# A nanobody against a SLAP domain-containing protein

The target is a SLAP domain-containing protein from Pseudalkalibacillus, possibly a single domain of it: MADRLIFEPSWEKAIAKQDRKAIEQLHKASPLQKGKLTWTPIRAAMNHQGSLLAMVLIQNGKEETFRAEGIFLDYYENKRGKVASFRFYVPQVVVPPNSSMPWTFVFPKISLHQRPSLVQWEIQLSKYSYD

The starting binder is a nanobody: QVQLVETGGGLVQPGGSLRLSCAASGFISFLFFMGWARQVPGKGLEWVSYIYGDGDAYYQDSVKGRFTISRDNAKSTVYLQMNSLKPEDTAVYYCATGLGGQPDIDLFGSWGQGTQVTVSS

In silico complex, binder last:
Amino acid sequence: MADRLIFEPSWEKAIAKQDRKAIEQLHKASPLQKGKLTWTPIRAAMNHQGSLLAMVLIQNGKEETFRAEGIFLDYYENKRGKVASFRFYVPQVVVPPNSSMPWTFVFPKISLHQRPSLVQWEIQLSKYSYD
Amino acid sequence: QVQLVETGGGLVQPGGSLRLSCAASGFISFLFFMGWARQVPGKGLEWVSYIYGDGDAYYQDSVKGRFTISRDNAKSTVYLQMNSLKPEDTAVYYCATGLGGQPDIDLFGSWGQGTQVTVSS
Repeated sequence: MADRLIFEPSWEKAIAKQDRKAIEQLHKASPLQKGKLTWTPIRAAMNHQGSLLAMVLIQNGKEETFRAEGIFLDYYENKRGKVASFRFYVPQVVVPPNSSMPWTFVFPKISLHQRPSLVQWEIQLSKYSYD
Repeated sequence: QVQLVETGGGLVQPGGSLRLSCAASGFISFLFFMGWARQVPGKGLEWVSYIYGDGDAYYQDSVKGRFTISRDNAKSTVYLQMNSLKPEDTAVYYCATGLGGQPDIDLFGSWGQGTQVTVSS
């Protein structure tokens, strides 16, 4: 079944044509991995309160719908290890099988083990997540 | 990465007008929406106005009808025309861009240095 790129409704309204094209290009360059849920990095930044923003393309190669309800995400940086871990309840994130969806996760300042470098980073579903 | 530079602030009498500009430069990818926030003395940051990629504009109730946001895509610039200014509009005004689909202050990952607007007799 073909890999679908899905935008949550508020993202559909917010995204400029240039940015949509950039995400479409990333999606084409990032094939689904059958049987896996993967988190392709797009961009990271810090907000004014010191929280970490991590924008990823959530790619669901599994046969069941992924729901971001009570999941633990770990943020890693090369040569630094795990920089942040946090539990998310984001009911807007519903990713059907064979689908990809961009989303920005906010790791609160208190969840940061050290100041992020924002370079060579990745997100992983924590082993403590029950999904 | 992206740099945002605000201009156009100043001192103005009640009822006056100012036009703020915000020019974006550097690496300007993933600018989902652009907008203005303000830091009112003694309060936290609050949204003033934002404009989506499709051109739709939104305003805080207290500025609706008095402020107009617009953008010039060729210049990577957003503007805020502020008319009928009141003393309560006194604040540092920041240009910002969103890193995500919702205009939430927590989703802003790029900010300008701010420009002071003072409305006083």

The site combines a helical region of the target, including Trp11, Lys13, Ala14 and Asp19, with strands carrying Arg43, Leu53, Met55 and Thr104 and a loop bearing His48. The binder's CDR1 and CDR2 mainly face the helical side, CDR3 lies against the strands, and the framework meets His48. Nanobody numbering is sequential along the chain.

All structures and binding changes here are computed, and none is confirmed by measurement. Each step is compared with the reference, the best design up to that point.

## 1. L107I

The binder's Leu107, in CDR3, rests against target Thr104. We log L107I as maintaining predicted affinity, so the reference stays. Isoleucine keeps that contact, which apparently tolerates either branching pattern.

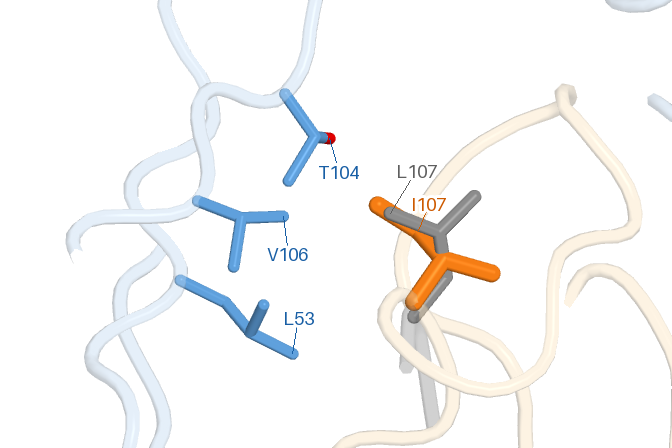
L107I beside target Leu53, Thr104 and Val106, with the old side chain gray, the new one orange and target residues blue. Dashes in these pictures mark polar contacts in a single prediction; some don't hold up in repeat predictions, and the text doesn't count them.

## 2. I28L, Y52K, G100L

In the binder, Ile28 (CDR1) grazes target Gln18, Tyr52 (CDR2) lies against Lys13 and Ala14, and Gly100 (CDR3) skims Trp11, Met55 and Thr104. Together these mutations are likely very detrimental to binding. No reliable pose emerges. Repulsion from Lys13 and crowding at position 100 are plausible, but cannot be separated.

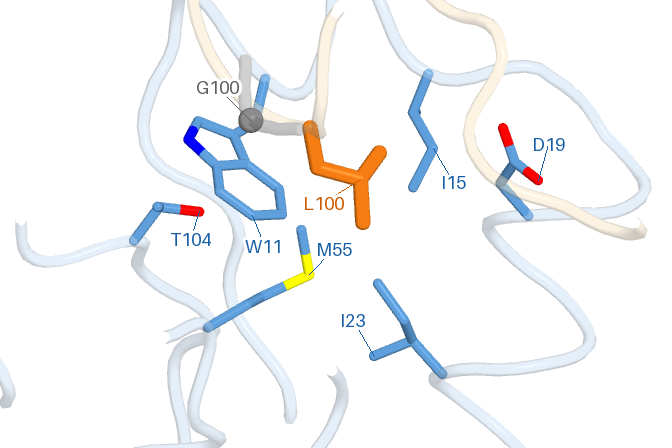
G100L among target Trp11, Ile15, Met55 and Thr104.

## 3. G101I

Gly101 of CDR3 lightly brushes target Ser10, Trp11 and Ala14. With G101I, the binder's predicted hold loosens. Its placement becomes uncertain, so I can only suspect that the loop needs glycine's small size or backbone freedom.

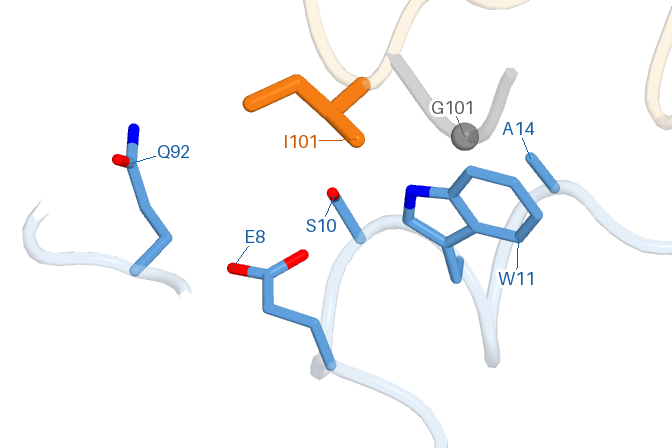
G101I laid onto the reference pose, near target Ser10, Trp11 and Ala14.

## 4. F30L

Phe30 of CDR1 nestles against target Asp19, Ala22, Ile23 and Ile42, with a backbone hydrogen bond to Asp19. Following F30L, the modelled complex shows impaired binding. Leucine keeps the bond and touches Arg43 but loses the three nonpolar partners, probably because it cannot fill the space the ring occupies.

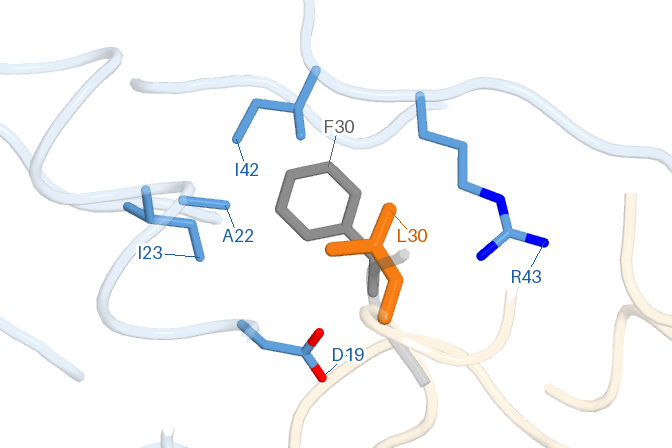
F30L with target Asp19, Ala22, Ile23, Ile42 and Arg43.

## 5. G100P

The binder's Gly100 makes only glancing contact with target Trp11, Met55 and Thr104. Predicted affinity following G100P turns out much lower. There is no dependable pose to inspect, but proline and the earlier leucine both add bulk and restrict the backbone, which this stretch may not tolerate.

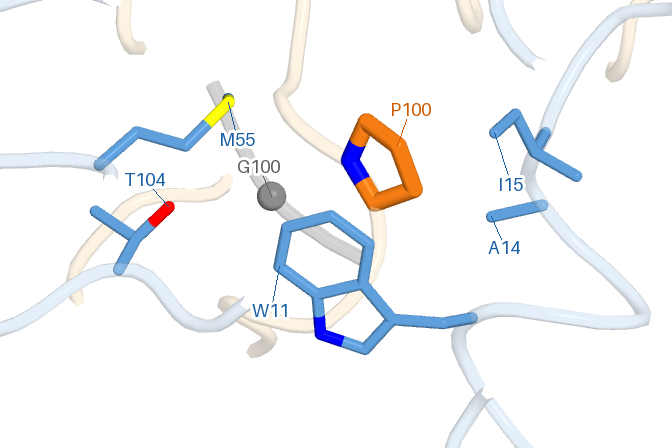
G100P superposed on the reference pose, by target Trp11, Met55 and Thr104.

## 6. I105D

Ile105 of CDR3 has no persistent target contact. I105D reduces predicted affinity. The binder no longer settles into a clear pose, and contacts do not explain why; perhaps isoleucine supports the loop's own shape.

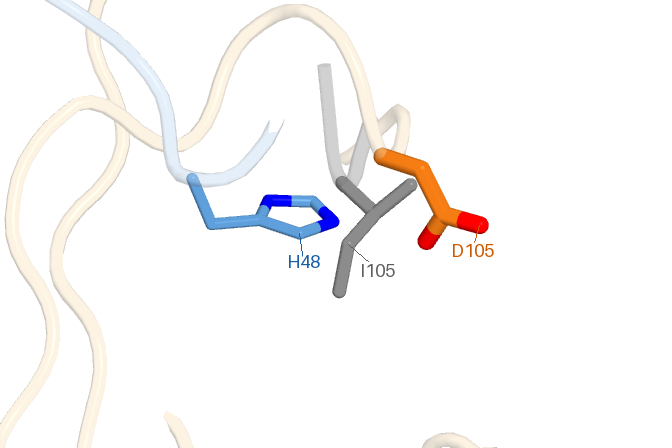
I105D near target His48.

## 7. D56E

Asp56 of CDR2 forms a salt bridge with target Lys13. D56E is likely neutral for binding and is not kept. Glutamate preserves the bridge, suggesting that the flexible lysine accommodates either length of acid.

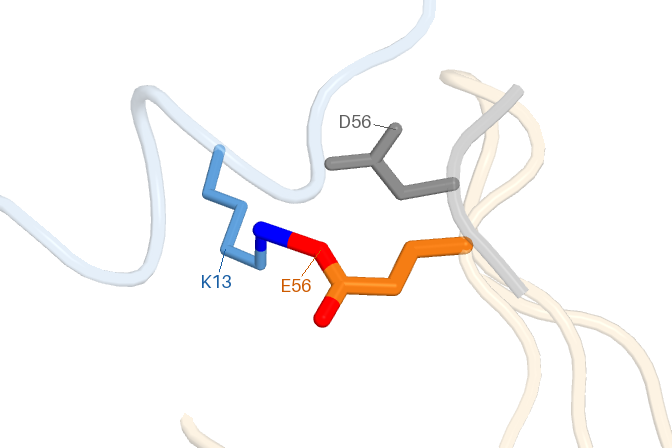
D56E beside target Lys13.

## 8. L31G, D106E, L107Y

The backbones of binder Leu31 (CDR1) and Asp106 (CDR3) hydrogen-bond to target Asp19 and Asn47 respectively, while Leu107 meets Thr104. With these mutations the predicted hold tightens, and all three enter the reference. Both bonds survive, as backbone bonds can, and Tyr107 extends onto target Val106, though binder Ser29 loses its bond to Arg43. The broader ring may help, but no mutation is isolated.

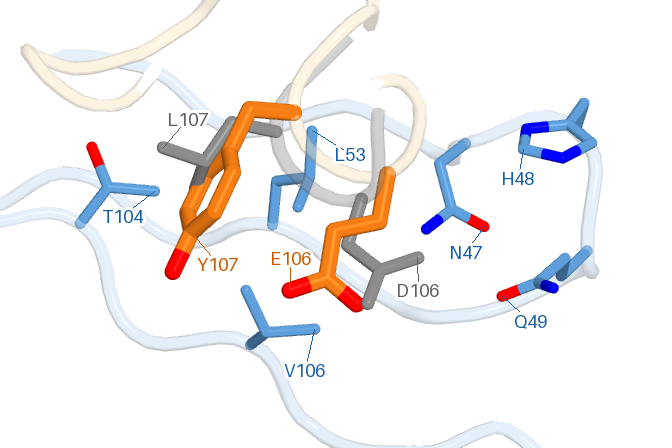
D106E and L107Y with target Asn47, Thr104 and Val106.

## 9. D54N

Asp54 of CDR2 only grazes target Lys13. Following D54N, modelled binding is essentially unchanged, and the reference stands. Asparagine is equally peripheral, so the charge seems to contribute little in this pose.

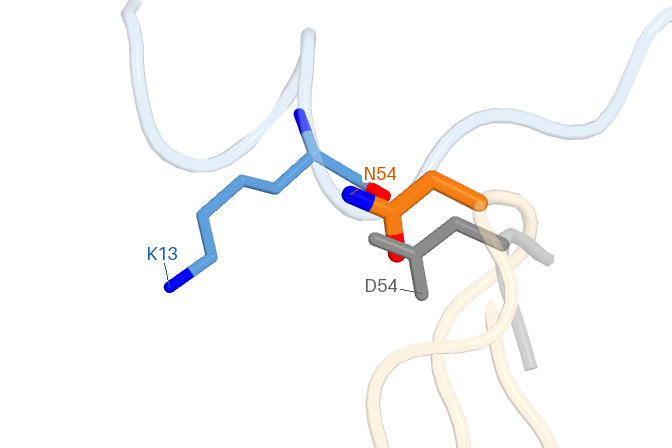
D54N near target Lys13.

## 10. Y107F

The binder's Tyr107 covers target Thr104 and Val106. Predicted affinity following Y107F turns out about the same, so tyrosine stays. Phenylalanine covers both residues too, implying that the hydroxyl is dispensable.

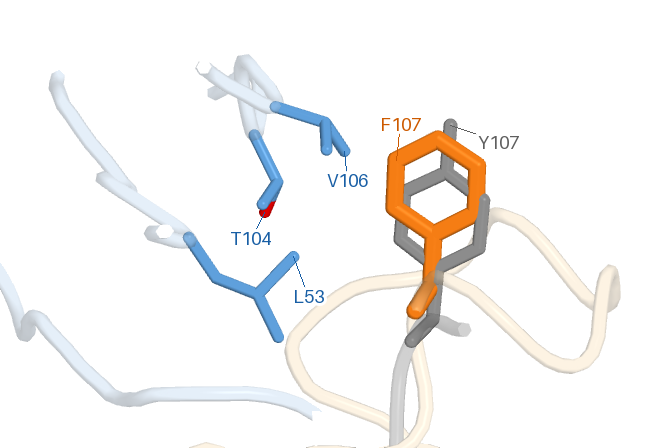
Y107F against target Thr104 and Val106.

## 11. G53L

Gly53 of CDR2 now makes little contact with target Ala14. G53L improves predicted affinity and joins the reference. Leucine reaches target Ala16, plausibly burying nonpolar surface that glycine leaves open. Binder Ser29 also regains its bond to Arg43, while other CDR1 contacts shift.

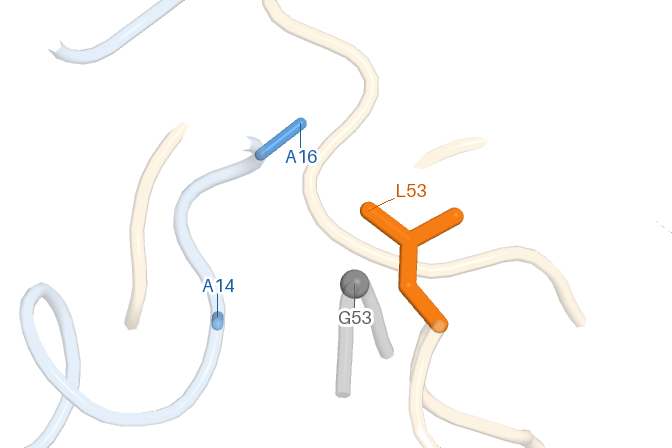
G53L beside target Ala14 and Ala16.

## 12. L99Y, G100P, E106D

In CDR3, Leu99 sits against target Arg43, Leu53 and Met55 and hydrogen-bonds through its backbone to Thr104. Gly100 skims Trp11, Met55 and Thr104, and the Glu106 backbone bonds to Asn47. This combination is likely strongly detrimental to binding.

Tyr99 loses the Arg43 contact and the Thr104 bond. Pro100 touches target Ser10 and Trp11, but binder Gln102 lets go of Ser10 and Trp103. Asp106 keeps its bond. Given step 5, proline could account for much of the loss, leaving tyrosine's share unknown.

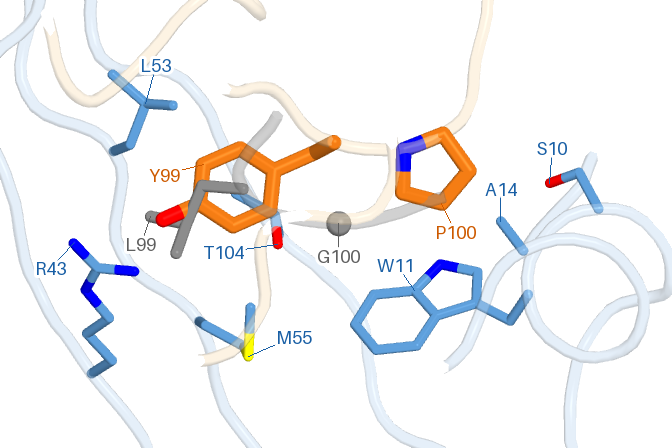
L99Y and G100P among target Trp11, Arg43, Leu53, Met55 and Thr104.

## 13. F27L, F30Y, L53R

The binder's Phe27 (CDR1) has no stable contact, Phe30 engages target Asp19, Ile23, Ile42 and Met55, and binder Leu53 leans on Ala16. With these mutations the predicted hold loosens. Leu27 stays clear and Arg53 still meets Ala16, but Tyr30 retains only a faint touch on Asp19. A salt bridge that binder Asp54 has by now formed with Lys13 also disappears. I suspect the hydroxyl suits Phe30's nonpolar niche poorly, though this is not tested alone.

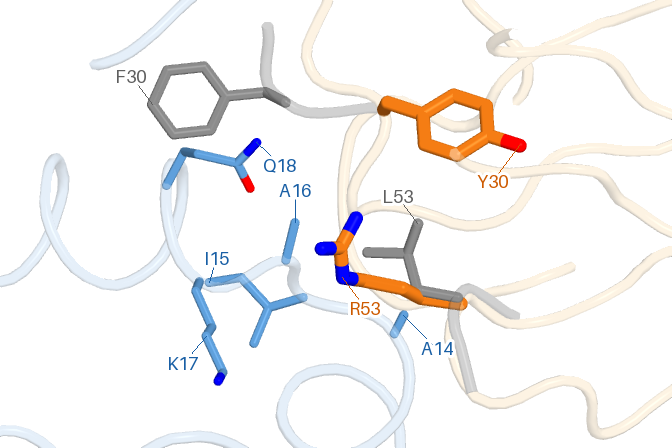
F30Y and L53R, with the old binder laid onto the new pose, near target Ala14, Ala16 and Gln18.

## 14. F108W

Phe108 of CDR3 lies at the fringe of target Asn47 and His48. Following F108W, the modelled complex shows improved binding and becomes the reference. Tryptophan only brushes target Asn47 and Leu53, which hardly explains the gain. Binder Gly101 acquires a backbone hydrogen bond to Ser10, so the larger ring may act by positioning the loop.

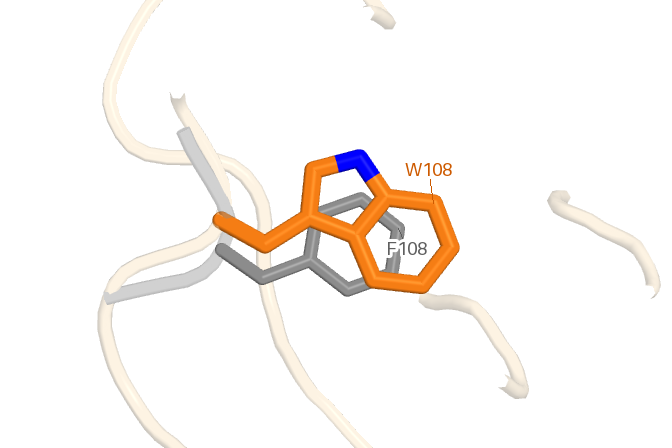
F108W, with no target residue close enough to be drawn.

## 15. Y107W

Binder Tyr107 still lies over target Thr104 and Val106. Computed affinity following Y107W turns out unchanged, and tyrosine remains. Tryptophan keeps both contacts and adds a hydrogen bond to the Thr104 backbone, which may merely replace one made to water.

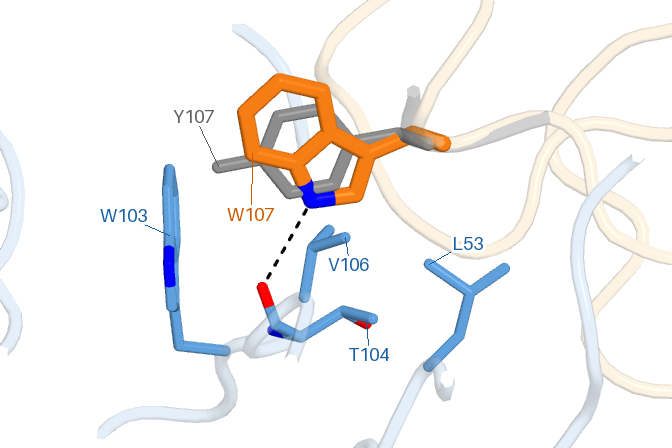
Y107W with target Trp103, Thr104 and Val106.

## 16. S29T, Y52R, D54N

The binder's Ser29 bonds through its backbone to target Arg43, Tyr52 rests on Lys13 and Ala14, and Asp54 pairs with Lys13. These mutations sharply reduce predicted affinity. Thr29 loses the bond, Asn54 disengages, and Arg52 keeps tyrosine's contacts but brings positive charge close to Lys13. Repulsion would fit the lysine variant in step 2, though neither is isolated. D54N may also cost more now that it removes a salt bridge.

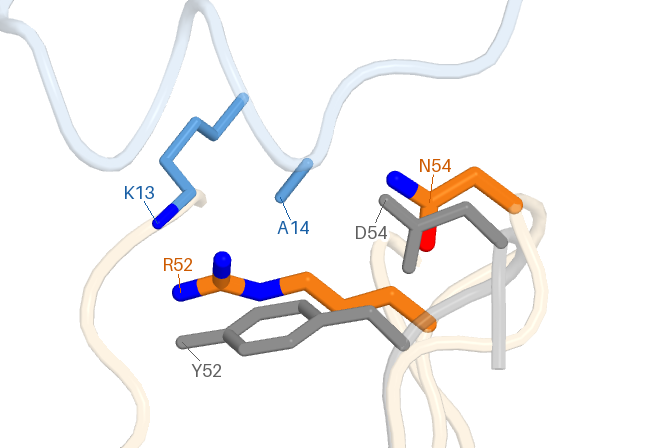
Y52R and D54N beside target Lys13 and Ala14.

## 17. E106D

Binder Glu106 touches target Val106 and hydrogen-bonds through its backbone to Asn47. E106D is likely neutral for binding, so glutamate stays. Aspartate keeps the bond and gives up Val106, suggesting that side-chain length matters little.

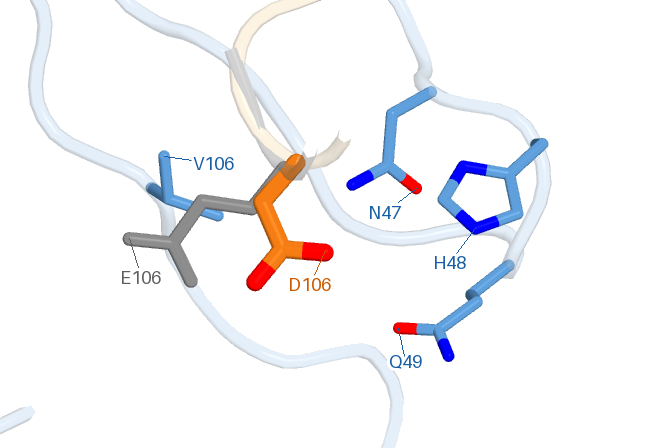
E106D near target Asn47, Gln49 and Val106.

## 18. G101Y

The backbone of binder Gly101 hydrogen-bonds to target Ser10. With G101Y the predicted hold loosens, and the reference is retained. Tyrosine contacts target Trp11, Ala14, Ile15 and Asp19 and hydrogen-bonds to Asp19 and the Ala16 backbone. Yet the Ser10 bond goes, and binder Ser29, Phe30 and Phe32 lose Arg43, Met55 and Trp11 respectively. As with isoleucine, bulk here probably disturbs more than it adds.

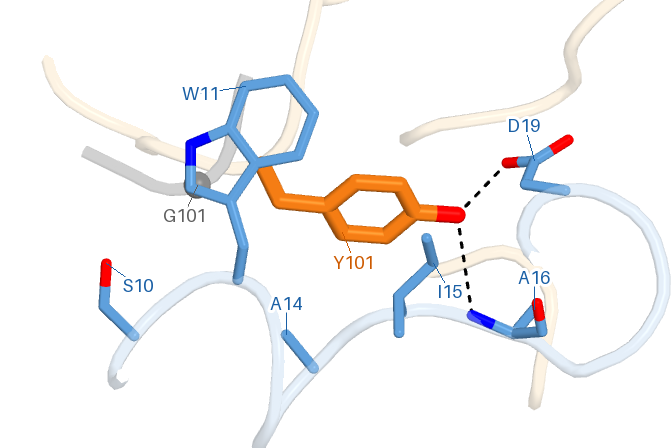
G101Y among target Ser10, Trp11, Ala14, Ile15, Ala16 and Asp19.

## The resulting design

The best design, from step 14, carries L31G, G53L, D106E, L107Y and F108W: QVQLVETGGGLVQPGGSLRLSCAASGFISFGFFMGWARQVPGKGLEWVSYIYLDGDAYYQDSVKGRFTISRDNAKSTVYLQMNSLKPEDTAVYYCATGLGGQPDIEYWGSWGQGTQVTVSS

It is predicted to bind far better than the start, with a confidently modelled interface.

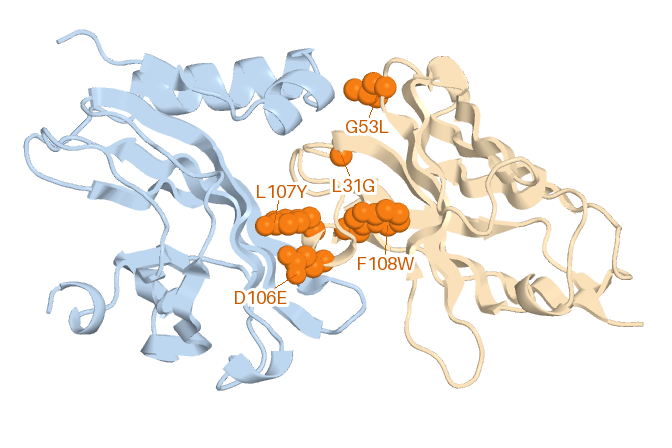
The whole final complex, target pale blue and binder pale orange, with side chains that differ from the start as orange spheres.

## What this target wants

On the helical side, the predictions favor phenylalanine at binder position 30, against target Ile23, Ile42 and Met55, with Phe32 covering Trp11, Ala14 and Ile15. In CDR2 they favor Tyr52, a leucine at 53 reaching Ala16, and acids at 54 and 56 around target Lys13. Either acid serves at 56.

In CDR3, the favored design keeps Leu99 against the target's strands and Gln102 hydrogen-bonded to Glu8 and Ser10. Position 106 takes either acid, 107 takes phenylalanine, tyrosine or tryptophan over target Thr104 and Val106, and tryptophan is preferred at 108, probably indirectly. Framework residues Leu45, Tyr94 and Trp111 complete the interface at target His48.

The predictions argue against replacing binder Gly100 or Gly101, shrinking Phe30, putting aspartate at 105 and, less certainly, placing positive charge at 52. Extra contacts are not enough in themselves, especially when they displace existing ones.